# Reading a nanobody interface on a response regulator from Methylotenera

This site asks one binder to solve several chemical problems at once. The target is a two-component system response regulator from Methylotenera, possibly a single domain of it; such proteins relay signals inside bacteria. Its surface here combines a strand, residues 102 to 105, that can share backbone hydrogen bonds, a greasy C-terminal tail (Phe126, Leu128, Phe129), and scattered charges, including Lys70, Asp97 and Asp101. A binder has to bury the greasy parts without leaving the charges unanswered.

The binder is a nanobody, numbered sequentially along the chain shown. Every structure and every verdict on binding below is calculated; none is a laboratory measurement.

Target sequence: MACKLLIVDDNPEVCNLLKLTLAGDAYELKEVSNGVDALNAIKAWRPNIVLLDIMMPGEMNGFQVCKAVKNDPYLKHTYIALLTGKGQVKDIHQGADVGADTYLIKPFSPMVLKTLLARLTQDINFKLF

Starting nanobody: EVQLVESGGGLVQPGGSLRLSCAASGFKVFHNLMAWFRQAPGKEREGVSGIKPSRGSTYYADSVKGRFTISSDNAKNTVYLQMNSLRPEDTAVYYCARILFVFSDDNGGTEIDYWGKGTLVTVSS

At the start, CDR3 runs along the target's strand, CDR2 reaches Asp101 and the tail, and CDR1 touches the region around Ala96 and Gly99.

## CDR3 along the target's strand

The first variant puts isoleucine in place of Ser104 and valine in place of Tyr114, both in CDR3. Together they are predicted to destabilize the complex. Ser104 had packed against target Ile105, and Tyr114 had packed against and hydrogen-bonded to His93; neither replacement is placed with confidence. Valine cannot make the side-chain hydrogen bond that tyrosine made, which may contribute, but the pair cannot be separated. The start remains the incumbent.

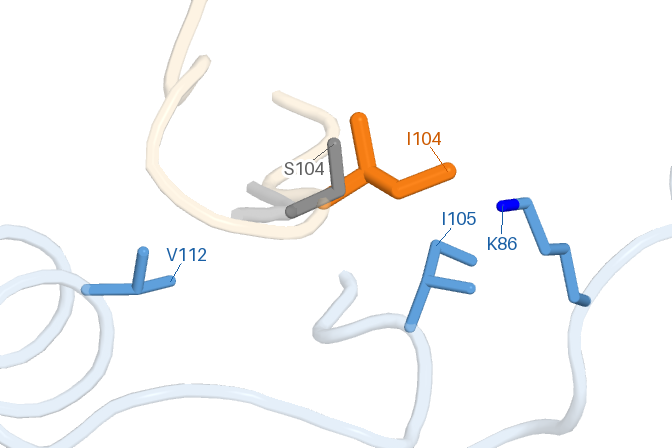
Isoleucine in place of Ser104, with the old side chain gray, the new one orange and target residues Lys86, Ile105 and Val112 blue. These views use one predicted model apiece and draw its polar contacts as dashes; the text follows the consensus of the predictions, so the two can differ.

The next variant carries tyrosine in place of Phe103, mid-CDR3. Predicted affinity is about unchanged, and the start stays. The new ring keeps the packing on Thr115, Leu116 and Arg119, and the backbone hydrogen bonds to target Tyr103 and Ile105 persist. Two similar aromatic rings probably fill this spot equally well, although the salt bridge from the binder's Arg98 to Asp97 disappears.

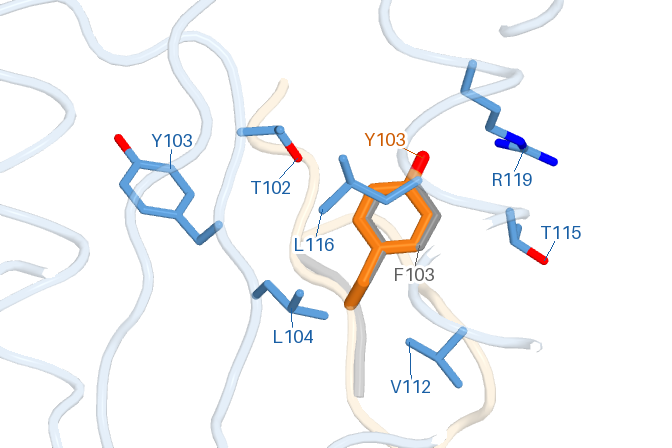
Tyrosine in place of Phe103, near target residues Tyr103, Leu104, Thr115, Leu116 and Arg119.

Now serine replaces Arg98 and glycine replaces Ser104, again in CDR3. The calculation disfavors this variant, so nothing carries forward. Arg98 had formed a salt bridge with Asp97, and Ser98 has no steady contact; Gly104 only grazes Ile105 and Val112. Loss of a positive charge opposite Asp97 is a plausible cause, but the glycine may share it.

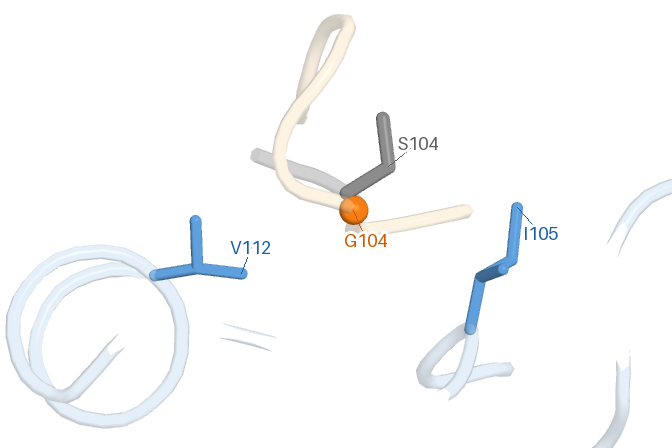
Glycine in place of Ser104, beside target residues Ile105 and Val112.

## The CDR2 arginine and the flanks of CDR3

Aspartate in place of Arg55 in CDR2, joined by serine in place of Asp105 in CDR3, gives a variant predicted to bind worse than the start. Arg55 had paired with Asp101, hydrogen-bonded to the backbone of His77 and packed on Tyr79 and Ile124, despite sitting near the like-charged Lys70. Asp55 holds none of this steadily, and its negative charge would be expected to repel Asp101. Ser105 also gives up hydrogen bonds to Ser109, so the blame may be divided.

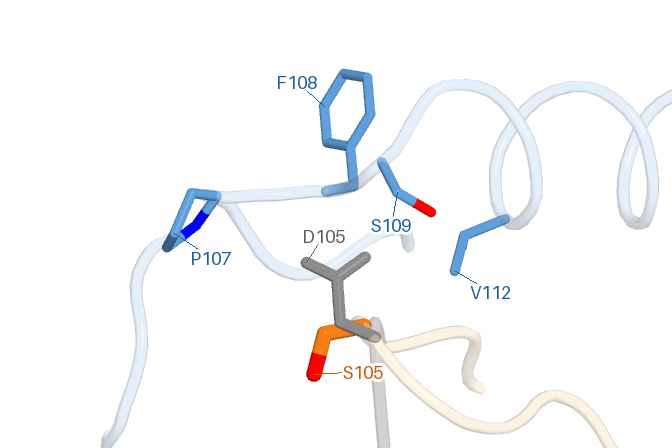
Serine in place of Asp105, near target residues Pro107, Phe108, Ser109 and Val112.

Threonine in place of Ser57 in CDR2 and alanine in place of Gly109 in CDR3 come next, and they leave the prediction about where it was. Ser57's packing on Ile124 is lost, while residue 109 makes only slight contact with Arg119 either way. Both changes are small, which may be why little moves. The start is still the incumbent.

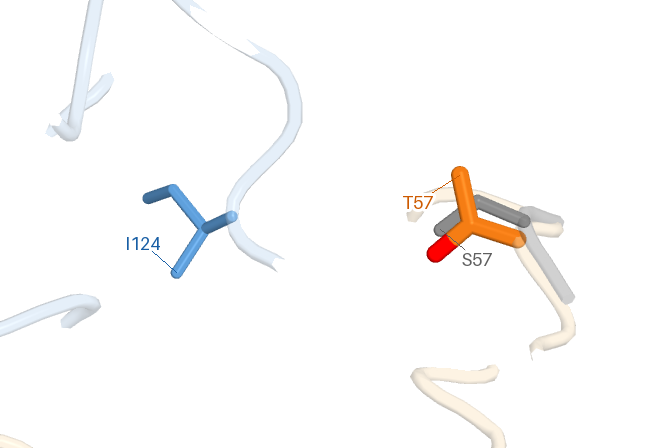
Threonine in place of Ser57, facing target residue Ile124.

Another variant has glycine in place of Thr58 in CDR2 and tryptophan in place of Tyr114 in CDR3. It too is computed to be roughly level with the start and is not adopted. Thr58 had made only marginal contact with Asn125. Trp114 loses Tyr114's packing on and hydrogen bond to His93, but Arg98 gains a hydrogen bond to His93 while giving up its salt bridge with Asp97. These gains and losses may offset each other.

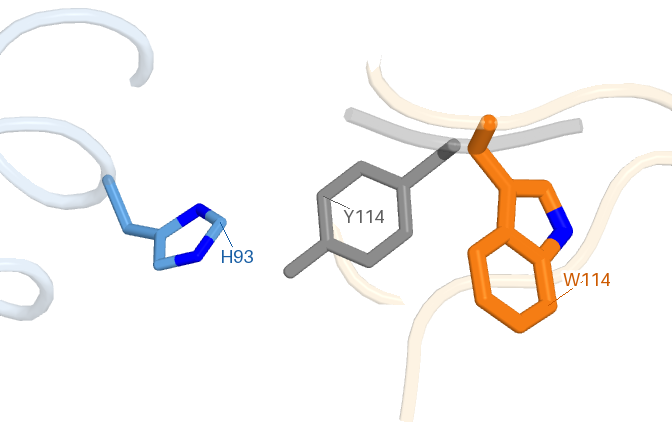
Tryptophan in place of Tyr114, beside target residue His93.

With glutamine in place of Lys52 and threonine in place of Arg55, both in CDR2, predicted affinity decreases sharply. In the start, both original residues form salt bridges with Asp101. The replacements are uncharged, and neither is positioned with confidence. Removing both positive partners of Asp101 is the likeliest reason, though the variant cannot say which matters more.

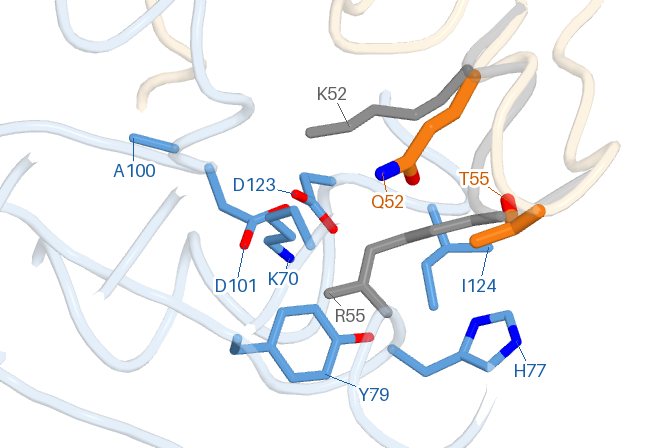
Threonine in place of Arg55 and glutamine in place of Lys52, laid onto the earlier design's pose, near target residues Lys70, His77, Tyr79, Asp101 and Ile124.

## CDR2 beside the C-terminal tail

Arginine in place of Ser57 is a single CDR2 substitution, and the calculation favors it: this variant becomes the incumbent. Ser57 had packed on Ile124; Arg57 lies close to Asp123, with only light contact. Opposite charges should attract here, a modest inference given how slight the contact is. Elsewhere, the binder's Phe30 now packs on His77 and His31 hydrogen-bonds to the backbone of Lys70.

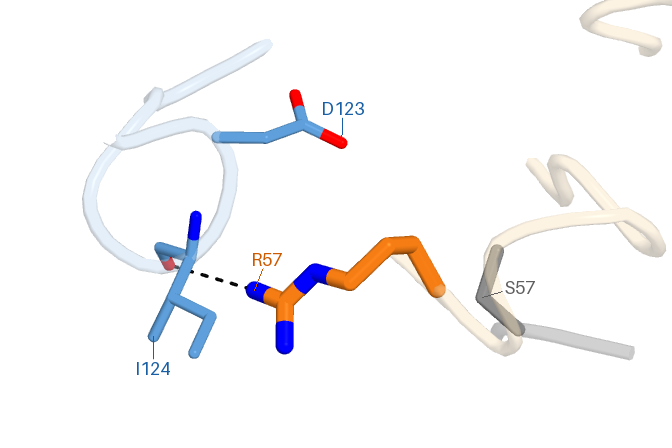
Arginine in place of Ser57, near target residues Asp123 and Ile124.

On that background, valine replaces Tyr59 in CDR2 and tyrosine replaces Ile99 in CDR3. The pair is predicted to destabilize the complex. Tyr59 had packed on Phe126, Leu128 and Phe129, and Val59 keeps only Phe129. Tyr99 just brushes Phe126 and Leu128, where Ile99 had packed on Leu128. The smaller side chain at 59 probably covers less of the tail, but the change at 99 could also count.

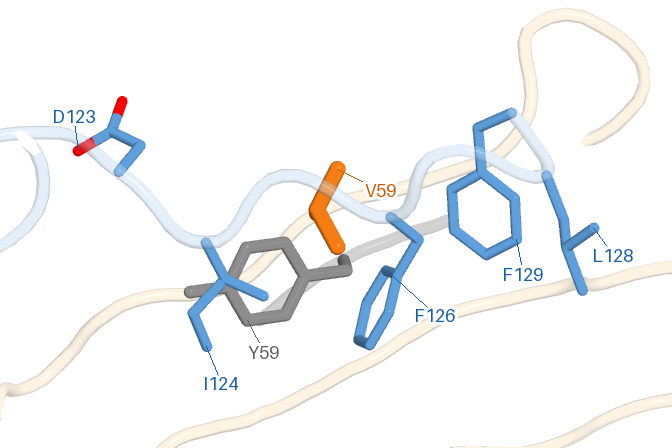
Valine in place of Tyr59, near target residues Phe126, Leu128 and Phe129.

Tyrosine in place of Arg55, tested alone, is disfavored as well, and the Arg57 design stays in front. Tyr55 still packs on Tyr79, but the salt bridge with Asp101 and the hydrogen bonds to the backbone of His77 and Thr78 are gone. An aromatic ring apparently does not make up for the missing positive charge.

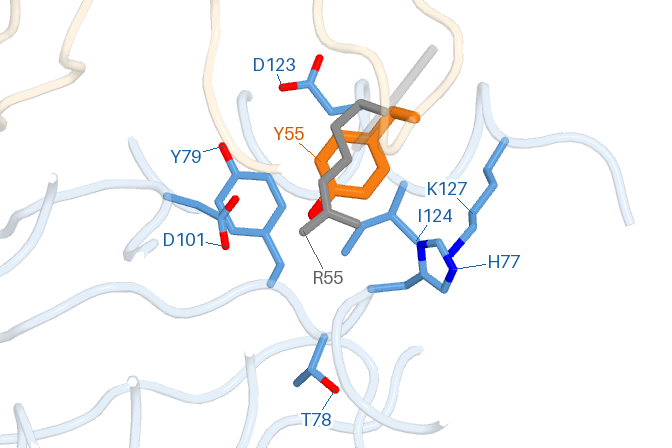
Tyrosine in place of Arg55, near target residues His77, Thr78, Tyr79 and Asp101.

## Around the edges: CDR1, CDR2 and CDR3

Tyrosine in place of Phe103 returns, now with leucine in place of Glu111, also in CDR3. Predicted affinity increases, and both substitutions carry forward. The binder's Tyr103 keeps Phe103's contacts and adds packing on Thr102. Neither Glu111 nor Leu111 has a steady contact, so the contacts do not explain the gain. The tyrosine alone was neutral in the start, which hints at a role for Leu111, but the background has since changed.

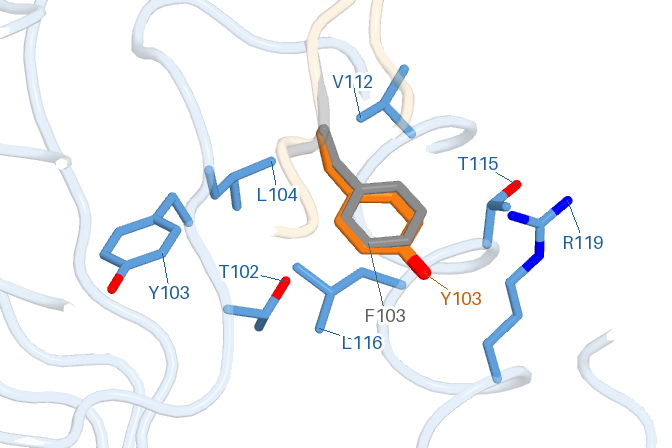
Tyrosine in place of Phe103, near target residues Thr102, Tyr103, Thr115, Leu116 and Arg119.

Methionine in place of His31 in CDR1 and arginine in place of Tyr59 in CDR2 make a variant predicted to be far worse than the incumbent. Met31 loses the hydrogen bond to the backbone of Lys70, though it packs on Lys70 and Lys76. Arg59 holds on to Phe126 and Leu128 but loses Phe129. A charged side chain is probably a poor substitute for an aromatic one against this greasy tail; the share owed to Met31 is unknown.

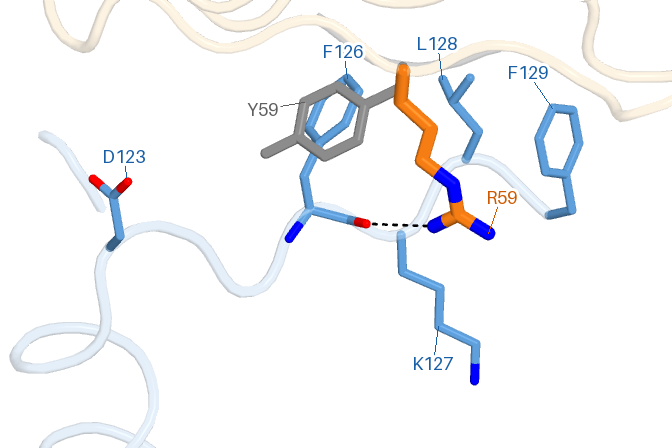
Arginine in place of Tyr59, near target residues Phe126, Leu128 and Phe129.

Tyrosine in place of His31 and isoleucine in place of the binder's Tyr103 also bring a large predicted loss. Tyr31 reproduces His31's listed contacts with Lys70 and Gly99. Ile103 retains the backbone pairing with the strand but drops the packing on Thr102, Thr115 and Arg119, keeping Leu116 and adding Leu104. The loss of the aromatic ring is therefore the more visible change, though not a proven cause.

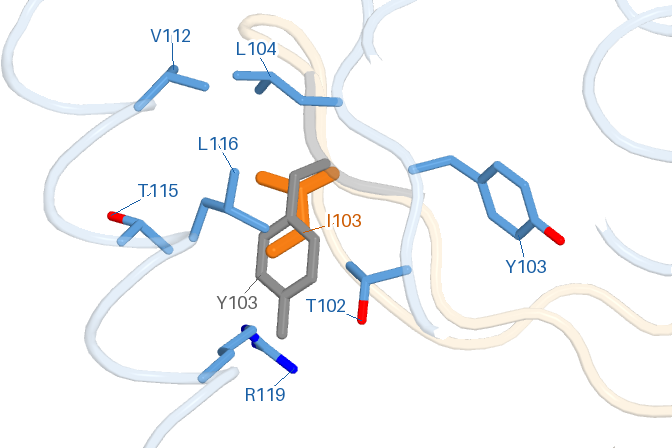
Isoleucine in place of the binder's Tyr103, near target residues Thr102, Leu104, Thr115, Leu116 and Arg119.

Next come tyrosine in place of Phe30 in CDR1 and isoleucine in place of Tyr59 in CDR2. The calculation disfavors the combination, and the incumbent holds. Tyr30 keeps Lys76 but loses His77; Ile59 keeps Phe126 and Phe129 but loses Leu128. As with valine, a smaller, non-aromatic side chain at 59 may cover the tail less fully, with Tyr30 a possible accomplice.

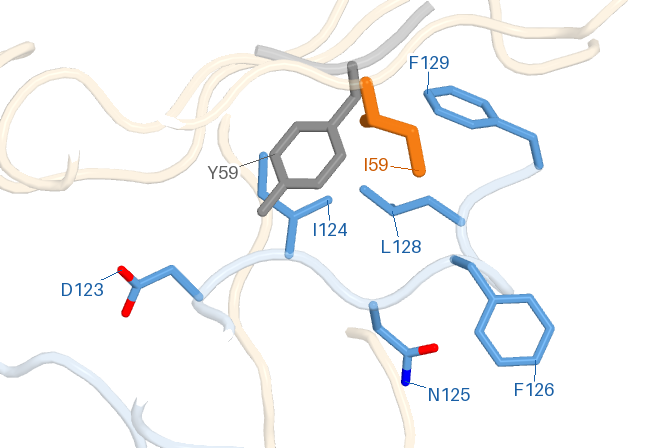
Isoleucine in place of Tyr59, near target residues Phe126, Leu128 and Phe129.

## The CDR3 turn and core

Leucine in place of Gly108 in CDR3 leaves predicted affinity essentially flat, and it is not kept. Gly108 had no steady contact, whereas Leu108 packs on Met111 and Val112. Those greasy contacts may be balanced by losses elsewhere, including Arg98 against Ala96 and Asp105 against Ser109.

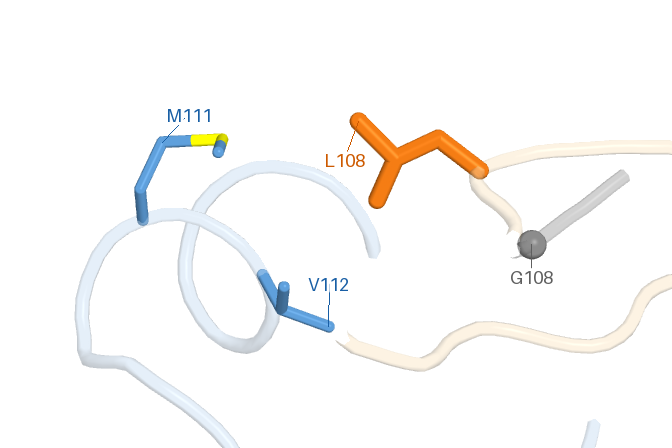
Leucine in place of Gly108, near target residues Met111 and Val112.

Alanine in place of Leu100 and isoleucine in place of Phe101 shrink two neighboring CDR3 side chains. The pair is predicted to stabilize the complex and becomes the incumbent. Ala100 keeps target Tyr103 but releases Ile92 and Ala96; Ile101 keeps Phe126 and the backbone hydrogen bonds to Tyr103 but releases Leu128. Meanwhile Leu111 now packs on Ile92, and Arg98 hydrogen-bonds to the backbone of His93. Relief of crowding is possible, but the contacts do not settle it.

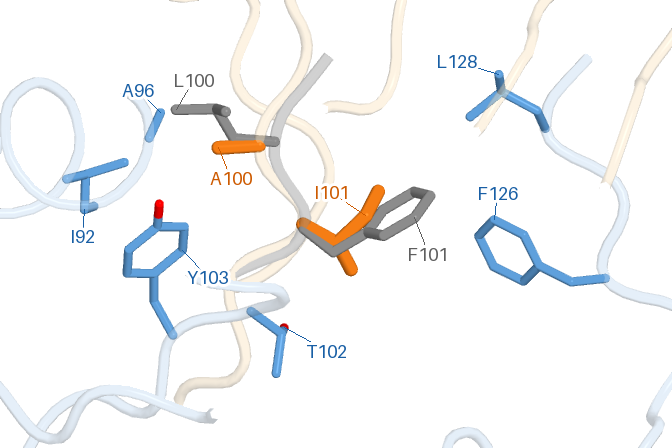
Isoleucine in place of Phe101 and alanine in place of Leu100, near target residues Ile92, Ala96, Tyr103, Phe126 and Leu128.

Isoleucine in place of Val102, at the center of CDR3, is computed to be no real change, so valine stays. Both side chains pack on Ile92, Tyr103 and Ile105. They are similar in size and greasiness, which probably explains the tie.

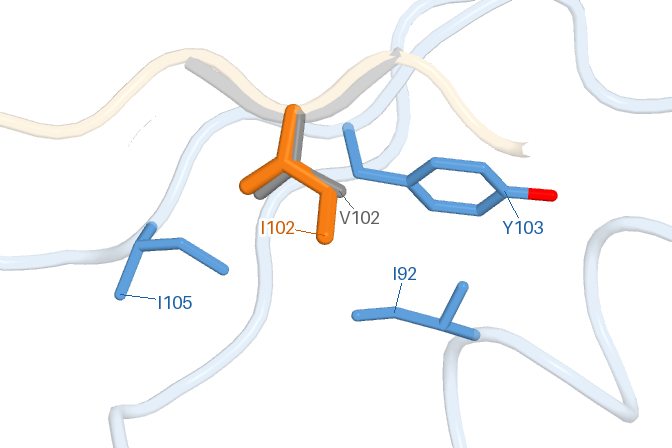
Isoleucine in place of Val102, near target residues Ile92, Tyr103 and Ile105.

## The assembled interface

The best design overall is the one with Ala100 and Ile101, which also carries Arg57, Tyr103 and Leu111. It is predicted to bind far better than the start, with a confidently modelled interface.

Final nanobody: EVQLVESGGGLVQPGGSLRLSCAASGFKVFHNLMAWFRQAPGKEREGVSGIKPSRGRTYYADSVKGRFTISSDNAKNTVYLQMNSLRPEDTAVYYCARIAIVYSDDNGGTLIDYWGKGTLVTVSS

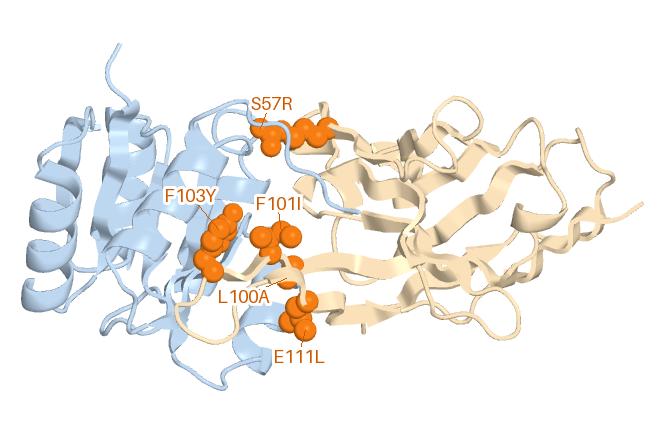
The whole final complex, with the target pale blue, the binder pale orange and the side chains that differ from the start as orange spheres.

## What this target wants from a binder

The predictions favor positive charge in CDR2. Arg55 is the best-supported case: aspartate, threonine and tyrosine all do worse there, the tyrosine on its own. Lys52 also pairs with Asp101, but it was only changed alongside Arg55. At 57, arginine helps by itself, and the final model shows it in a salt bridge with Asp123.

Against the C-terminal tail, the predictions favor an aromatic side chain at 59. Valine, isoleucine and arginine all accompany losses, though always with a second substitution. Position 103 accepts phenylalanine or tyrosine over Thr115, Leu116 and Arg119; isoleucine fares badly there, but in company. At 102, valine and isoleucine are interchangeable.

Alanine at 100 and isoleucine at 101 are favored as a pair, so bigger is not always better in CDR3. Leucine at 111 is promising but not isolated. It seems prudent to keep Arg98 facing Asp97, Asp105 near Ser109, and His31 by Lys70, though each was changed only in combination. Above all, the predictions advise against removing the positive charges that face Asp101 or thinning the aromatic cover over the tail.